Student: The target is a response regulator receiver protein from Alphaproteobacteria: MPKQIGILIVEDDLKDQKFILRALNKADENLQIEIAKDAECALEVLKNGSNPRIIVTDLNMPGMGGRGLLDVLKSDDRFKNIPTIVLSTSENETDVDDSYSRKANAYMVKPDSVAGYQKVASLLNEFWLKEVKLPRASTN

The starting minibinder is: QEVSAEEFRMIFRVAAVARAGAPRKDAIKLLGLSPEEREKVKRLFREYPNKPVRNDGVTLFVPSSLVELVEELFN

Structure prediction before any mutation:
């Protein structure tokens, strides 16, 4: 049976993992969060039955990276309808355009403060995690 | 472009839902926007394509490719 989780975080930097985790736990202490250190691990988690409501991914990771992850997720009927949000340090127009051409649902810049991460977590929790409780993508 | 906290939240929610693949009726119900809010969001997406939208230290980018999807969502 698929594991129901709220959010899958794909991030290789331990400090960045800690910032988003603390902010999400503050927003909802019962939130089920899973972390994958890179895109390959994220795909393995999903293929092994994890069923996140939202995926948040960095772009610049070793291996296939966030761009490769987007390509794989959005070409797969099992995963393409899971909202996938890029959270990256890059404000480069090319990175933004590329992410959206690969069907990212939103592109956000990593904040420089705890308060900024709390706002990102609040946005994710208020809408994606509380209000969007739909089944995963259609099997037909 | 600095926008209000409410505008920022609306833009984020609409952007996220426009590609979520849910049926249009379910997406509209989920967003819960009044007819006035729907027109405001359409206007915001048309005015600021491919530009950073900011509120209180958080930055979101909205691509022009979503403008047409947002128009279709609310027609």
């Amino acid at each position: 049976m698929p594991k129901q989780i709220g959010i899958l975080i794909v991030e290789d930097d331990l400090k960045d993992q800690k910032f988003i985790l603390r902010a999400l736990n503050k927003a909802d202490e019962n939130l089920q969060i899973e972390i994958a250190k890179d895109a390959e691990c994220a795909l393995e988690v999903l293929k092994n039955g994890s069923n996140p409501r939202i995926i948040v991914t960095d772009l610049n990771m070793p291996g296939m990276g966030g761009r490769g992850l987007l390509d794989v997720l959005k070409s797969d009927d099992r995963f393409k309808n899971i909202p996938t949000i890029v959270l990256s340090t890059s404000e480069n127009e090319t990175d933004v355009d590329d992410s959206y051409s690969r069907k990212a649902n939103a592109y956000m810049v990593k904040p420089d403060s705890v308060a900024g991460y709390q706002k990102v977590a609040s946005l994710l929790n208020e809408f994606w995690l509380k209000e969007v409780k739909l089944p995963r993508a259609s099997t037909n | 472009q600095e926008v209000s906290a409410e505008e920022f939240r609306m833009i984020f929610r609409v952007a996220a839902v426009a590609r979520a693949g849910a049926p249009r009726k379910d997406a509209i119900k989920l967003l819960g926007l009044s007819p006035e809010e729907r027109e405001k969001v359409k206007r915001l997406f048309r005015e600021y394509p491919n530009k950073p939208v900011r509120n209180d230290g958080v930055t979101l980018f909205v691509p022009s490719s979503l403008v047409e999807l947002v128009e279709e969502l609310f027609n």

All structures and binding outcomes here come from computation, not experiment.

What do the binder mutations Ala16→Ser, Ala20→Leu and Phe61→His do in the first step?

Tutor: Predicted affinity rises, and this design becomes the template, the base for further mutations. Leu20 nestles against the target's Pro83 and Trp128, beyond alanine's reach, and Ser16 also meets Trp128. His61 preserves phenylalanine's backbone hydrogen bonds to the target's Tyr100 and Tyr107. Better burial of Trp128 may explain the gain, though no mutation is isolated.

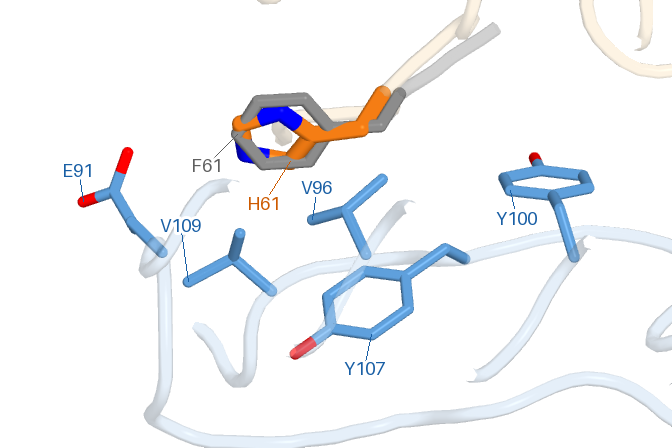
Phe61→His near the target's Glu91, Val96 and Tyr107, with the old side chain gray, the new one orange and target residues blue. Dashes in these pictures mark polar contacts in a single prediction; only those that persist from model to model count as bonds in the text.

Student: What about Arg13→Lys, Asn50→Gly and His61→Glu?

Tutor: The design scores level with the template, which stays. Lys13 preserves arginine's salt bridge to the target's Glu131, and Asn50 had little contact to lose. Glu61 brings a like charge near the target's Glu91 but retains the backbone bonds, which may matter more.

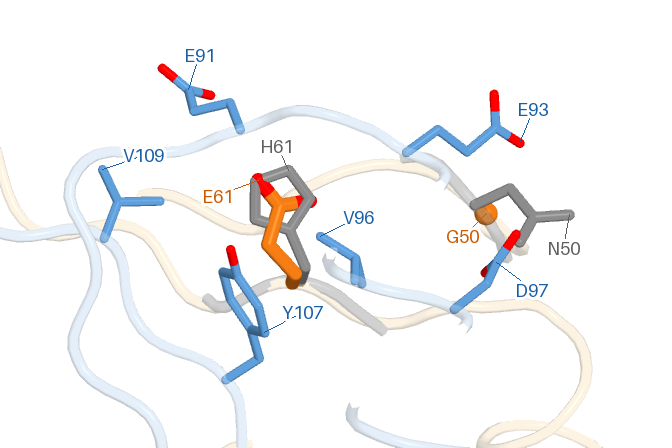
His61→Glu and Asn50→Gly with the target's Glu91, Glu93, Val96 and Asp97.

Student: And Arg9→Leu with Asp56→Ala?

Tutor: That pair is predicted to bind more weakly. Position 9 only grazes the target either way, while Ala56 gives up aspartate's salt bridge and backbone hydrogen bond to the target's Lys119. That loss may contribute, but the two mutations aren't separated.

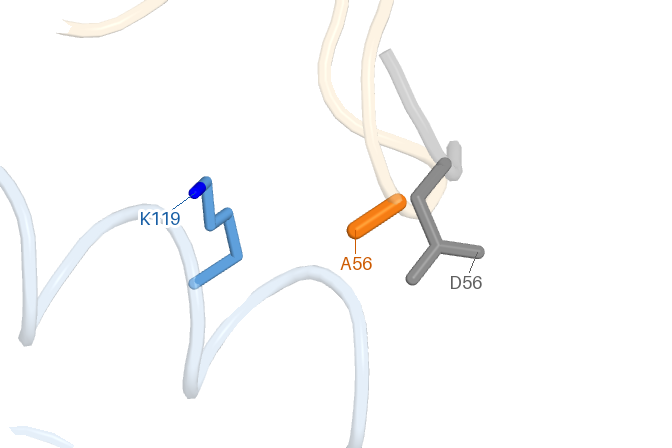
Asp56→Ala beside the target's Lys119.

Student: How do Arg19→Asn, Gly21→Pro and Ala22→Leu fare?

Tutor: They score above the template and are carried forward. Asn19 hydrogen-bonds to the backbone of the target's Ala104, where arginine reached that of Tyr100. Pro21 rests against the target's Asn81, replacing a backbone hydrogen bond, and Leu22 brushes its Leu134 and Pro135. Proline may also stiffen the binder's loop.

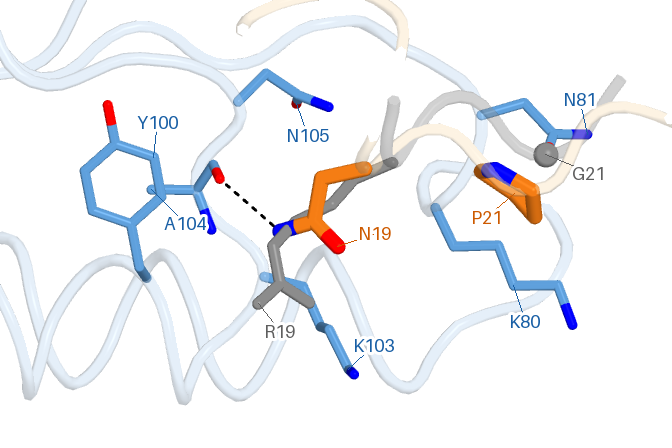
Arg19→Asn and Gly21→Pro near the target's Asn81, Tyr100 and Ala104.

Student: What happens with Leu31→Arg and Leu60→Arg?

Tutor: Predicted affinity falls sharply, and no reliable bound arrangement emerges. Both leucines touched the target only lightly, Leu31 at Phe127 and Leu60 around Met108. Long, charged side chains might disrupt this greasy region or the binder's own fold.

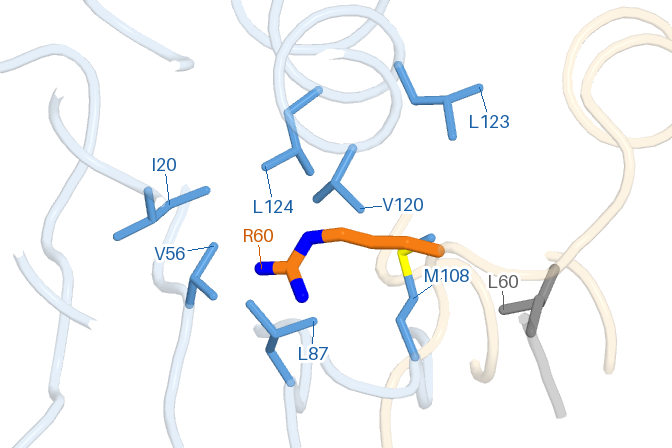
Leu60→Arg, laid onto the earlier design's pose, near the target's Met108, Val120 and Leu124.

Student: And the hydrophobic pair Leu30→Phe and Leu60→Ile?

Tutor: It scores below the template. Phe30 trades leucine's contact with the target's Val132 for Phe127 and Glu131. Ile60 settles against the target's Met108, while the binder's Phe8 loses that residue. Shape may matter as well as greasiness.

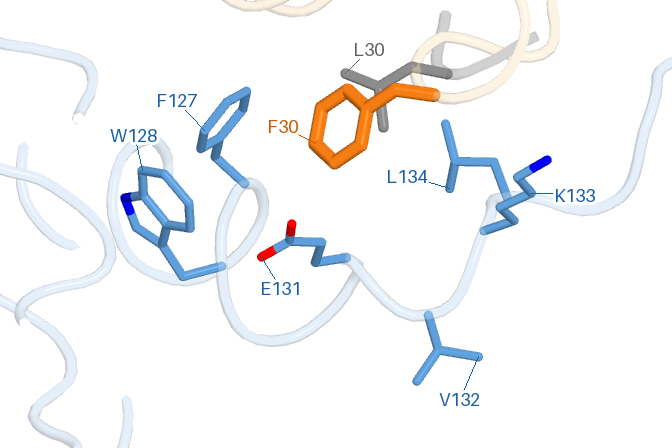
Leu30→Phe among the target's Phe127, Glu131 and Val132.

Student: What of Phe8→Gln, Leu30→His and Asp56→His?

Tutor: The model expects weaker binding. Phe8 covered the target's Met108 and Leu123, whereas polar Gln8 just skims Leu123. His56 loses the salt bridge to the target's Lys119, though His30 holds its Val132 and adds Leu134. Uncovering the hydrophobic patch is one plausible cost.

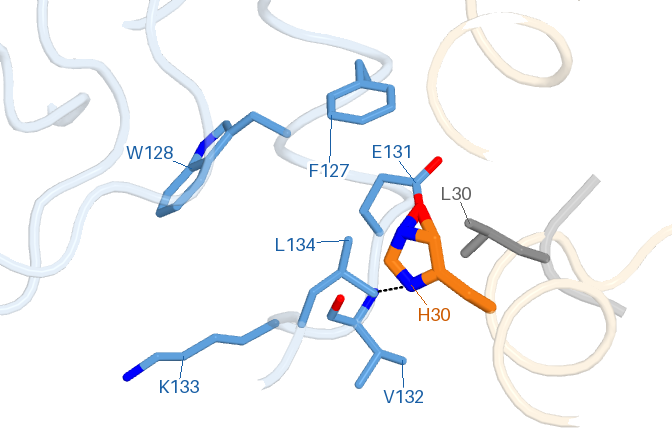
Leu30→His near the target's Val132 and Leu134.

Student: Next come Asn19→Arg, Leu20→Ala and His61→Tyr.

Tutor: Predicted affinity falls. Tyr61 keeps histidine's contacts, including a hydrogen bond to the target's Glu91, and Arg19 returns to the target's Tyr100. Ala20 is too short to pack against its Pro83 and Trp128 as leucine did, which I suspect hurts most.

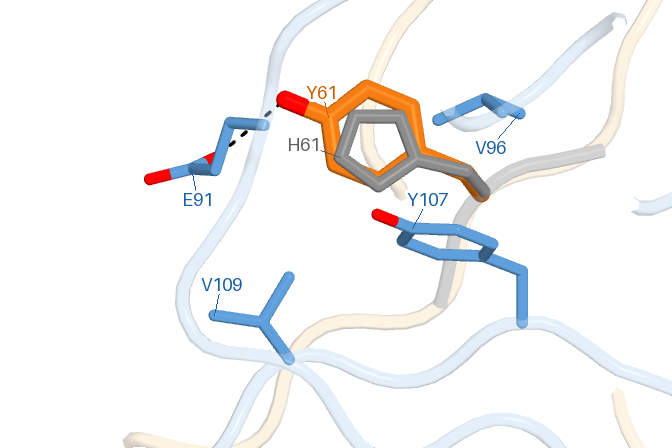
His61→Tyr with the target's Glu91, Val96, Tyr107 and Val109.

Student: How about Phe12→Leu, Gly57→Glu and Val62→Ile?

Tutor: This design scores far below the template. Phe12 sat among the target's Ala106, Met108, Leu123, Leu124 and Trp128. Leu12 picks up Phe127 but loses Ala106 and Leu124, suggesting an underfilled pocket. Glu57 adds hydrogen bonds to the target's Ser113 and Gly116 without rescuing the design, and position 62 remains marginal.

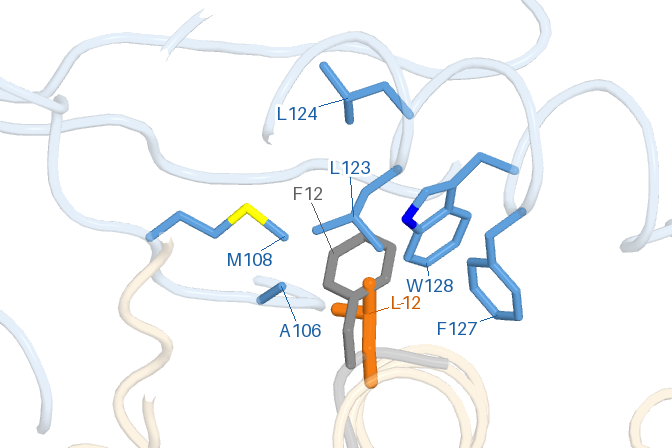
Phe12→Leu among the target's Ala106, Met108, Leu124 and Trp128.

Student: And Arg9→Glu, Arg13→His and Pro21→Leu?

Tutor: They are predicted to bind much more weakly. Glu9 puts a negative charge near the target's Glu126, and His13 loses the salt bridge to its Glu131, so this acidic edge probably prefers positive partners. Leu21 also shifts from the target's Asn81 to Lys80.

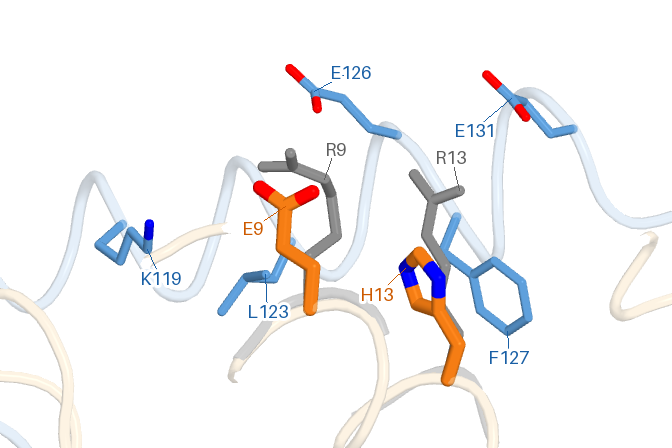
Arg13→His and Arg9→Glu facing the target's Glu126, Phe127 and Glu131.

Student: What do Asp56→Gly and Pro63→Ala do?

Tutor: Predicted affinity rises, making this the new template. Ala63 lies against the target's Tyr100, as proline did. Gly56 surrenders the salt bridge to the target's Lys119, while the binder's Asn55 now leans on that lysine. So the bridge is dispensable, at least here. Glycine may ease the turn between the binder's strands, but the contacts don't explain the gain.

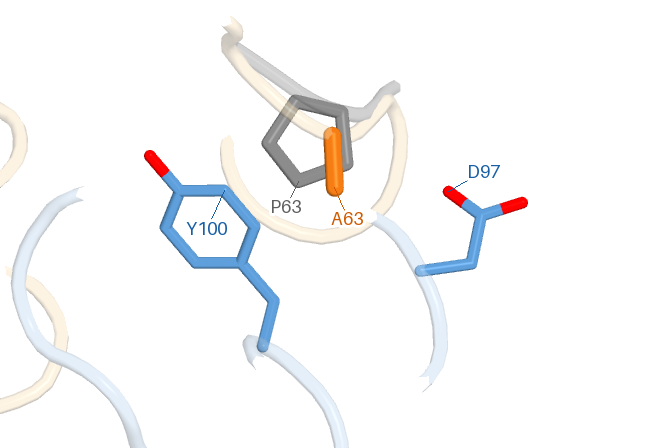
Pro63→Ala beside the target's Asp97 and Tyr100.

Student: Then Phe12→Tyr, Leu30→Glu and Leu31→Ala?

Tutor: The result scores below the template. Tyr12 hydrogen-bonds to the target's Trp128 and the backbone of Leu123, but loses Ala106 and Leu124; its hydroxyl may fit poorly in this nonpolar pocket. Glu30 reaches the target's Lys133 backbone while abandoning Phe127 and Trp128, and Ala31 loses a faint touch on Phe127.

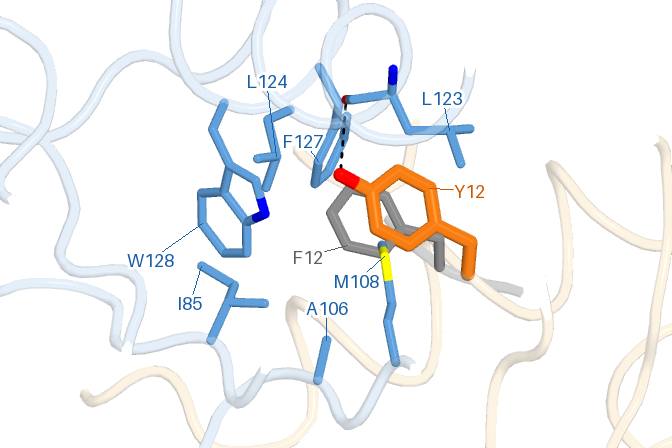
Phe12→Tyr near the target's Leu123, Leu124 and Trp128.

Student: What about Phe12→Leu with Val58→Ser?

Tutor: Predicted affinity drops steeply. Of phenylalanine's target partners, Leu12 retains only Leu123. Val58 fitted against the target's Gly116, Lys119 and Val120, which the smaller, polar serine hardly reaches. Both large losses involving Leu12 point toward the ring's importance, though other mutations accompany it each time.

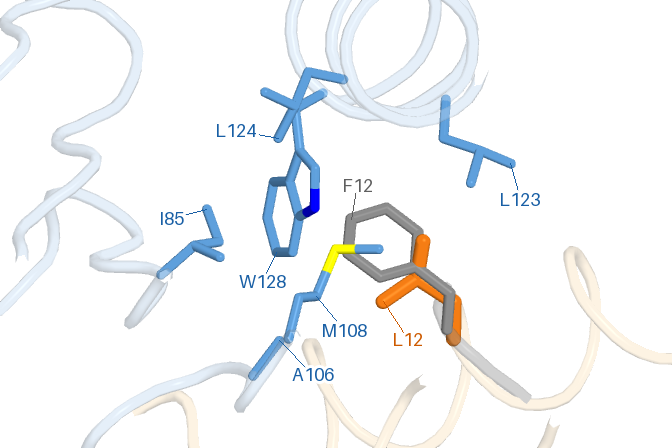
Phe12→Leu with the target's Met108, Leu123 and Trp128.

Student: And Leu20→Ala with Leu30→Ile?

Tutor: The pair is predicted to bind more weakly. Leu20 spanned the target's Asn81, Pro83, Asn105 and Trp128, while alanine merely grazes Asn105. Ile30 keeps the target's Phe127 and Val132 but loses Trp128. Position 20 gives up more, so it is the likelier cause.

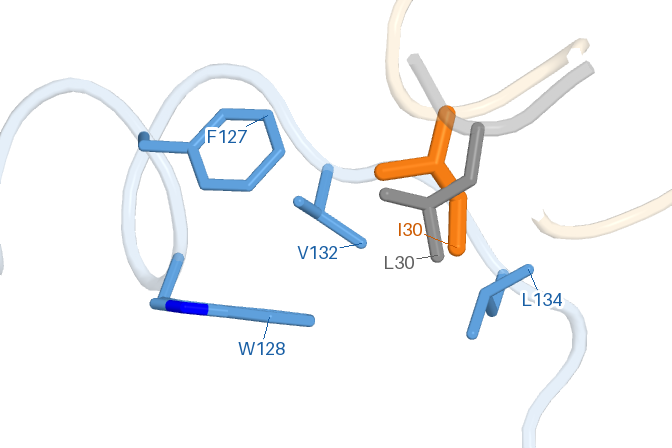
Leu30→Ile near the target's Phe127, Trp128 and Val132.

Student: How do Val17→Ile, Leu20→Lys and Leu60→Ile turn out?

Tutor: They score far below the template. Ile17 loses valine's hold on the target's Phe127 and Trp128, charged Lys20 only brushes its Pro83, and Ile60 stays marginal. The binder's Arg13 and Ser16 also lose bonds to the target, suggesting that the first helix sits less snugly.

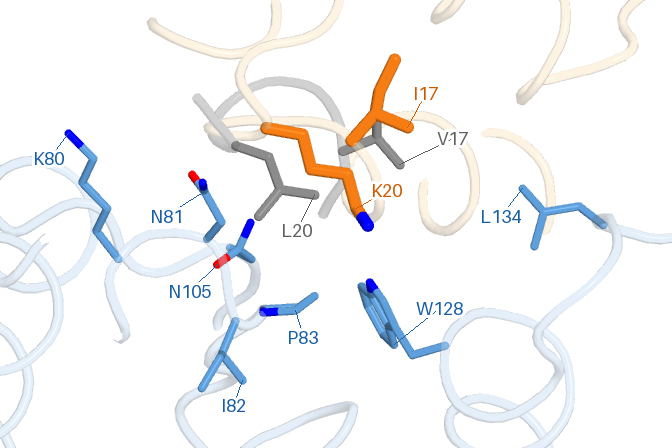
Leu20→Lys and Val17→Ile near the target's Pro83, Asn105 and Trp128.

Student: What about Leu30→Ile, Val41→Ala and Pro49→Arg?

Tutor: The design is predicted to bind more tightly and becomes the template. Ile30 keeps only the target's Val132, dropping Phe127 and Trp128, and positions 41 and 49 make no lasting target contact before or after. The binder's His61 gains packing against the target's Glu91, but the contacts offer no clear explanation. Isoleucine at least seems tolerable, supporting Ala20 as the earlier problem.

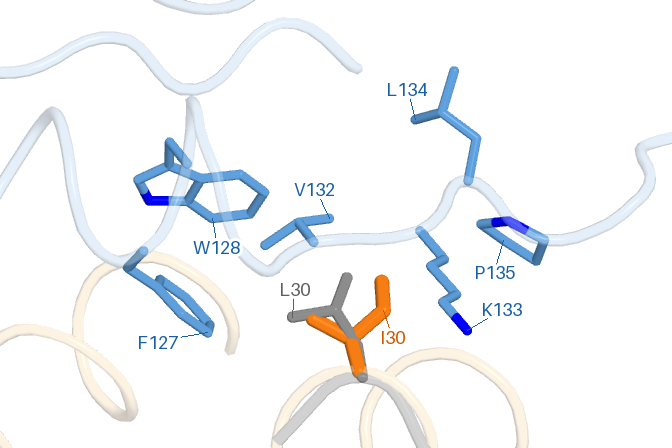
Leu30→Ile with the target's Phe127, Trp128 and Val132.

Student: Which design is best overall?

Tutor: That last one, which has a confidently modelled interface and scores far above the start. It carries Ala16→Ser, Arg19→Asn, Ala20→Leu, Gly21→Pro, Ala22→Leu, Leu30→Ile, Val41→Ala, Pro49→Arg, Asp56→Gly, Phe61→His and Pro63→Ala.

Its sequence is: QEVSAEEFRMIFRVASVANLPLPRKDAIKILGLSPEEREKAKRLFREYRNKPVRNGGVTLHVASSLVELVEELFN

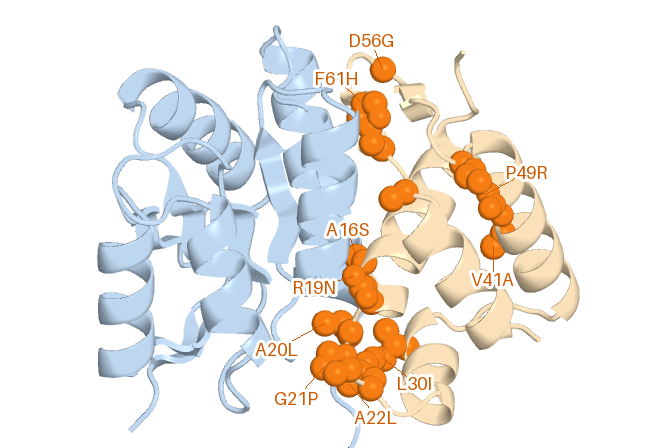
The final complex, with the target pale blue, the binder pale orange and side chains that differ from the start as orange spheres.

Student: So what does this target want from a binder?

Tutor: The predictions favor close hydrophobic cover of the target's Met108, Leu123, Phe127 and Trp128. On the binder, that means phenylalanine at 8 and especially 12, valine at 17 and leucine at 20, with Ser16 hydrogen-bonding to the target's Asn105 and Trp128. They also favor a positive residue at 13, facing the target's Glu131.

The binder's second strand pairs with the target's Tyr107 and Val109 through the backbone of positions 61 and 59, with Val58 packed alongside. Position 61 appears fairly tolerant, and 30 seems to suit leucine or isoleucine.

Since mutations came in groups, the warnings are inferences: avoid shrinking or adding polarity at 8, 12, 20 and 58, an acid at 9, and arginine at 31 and 60. In these models, extra hydrogen bonds do not make up for lost hydrophobic packing.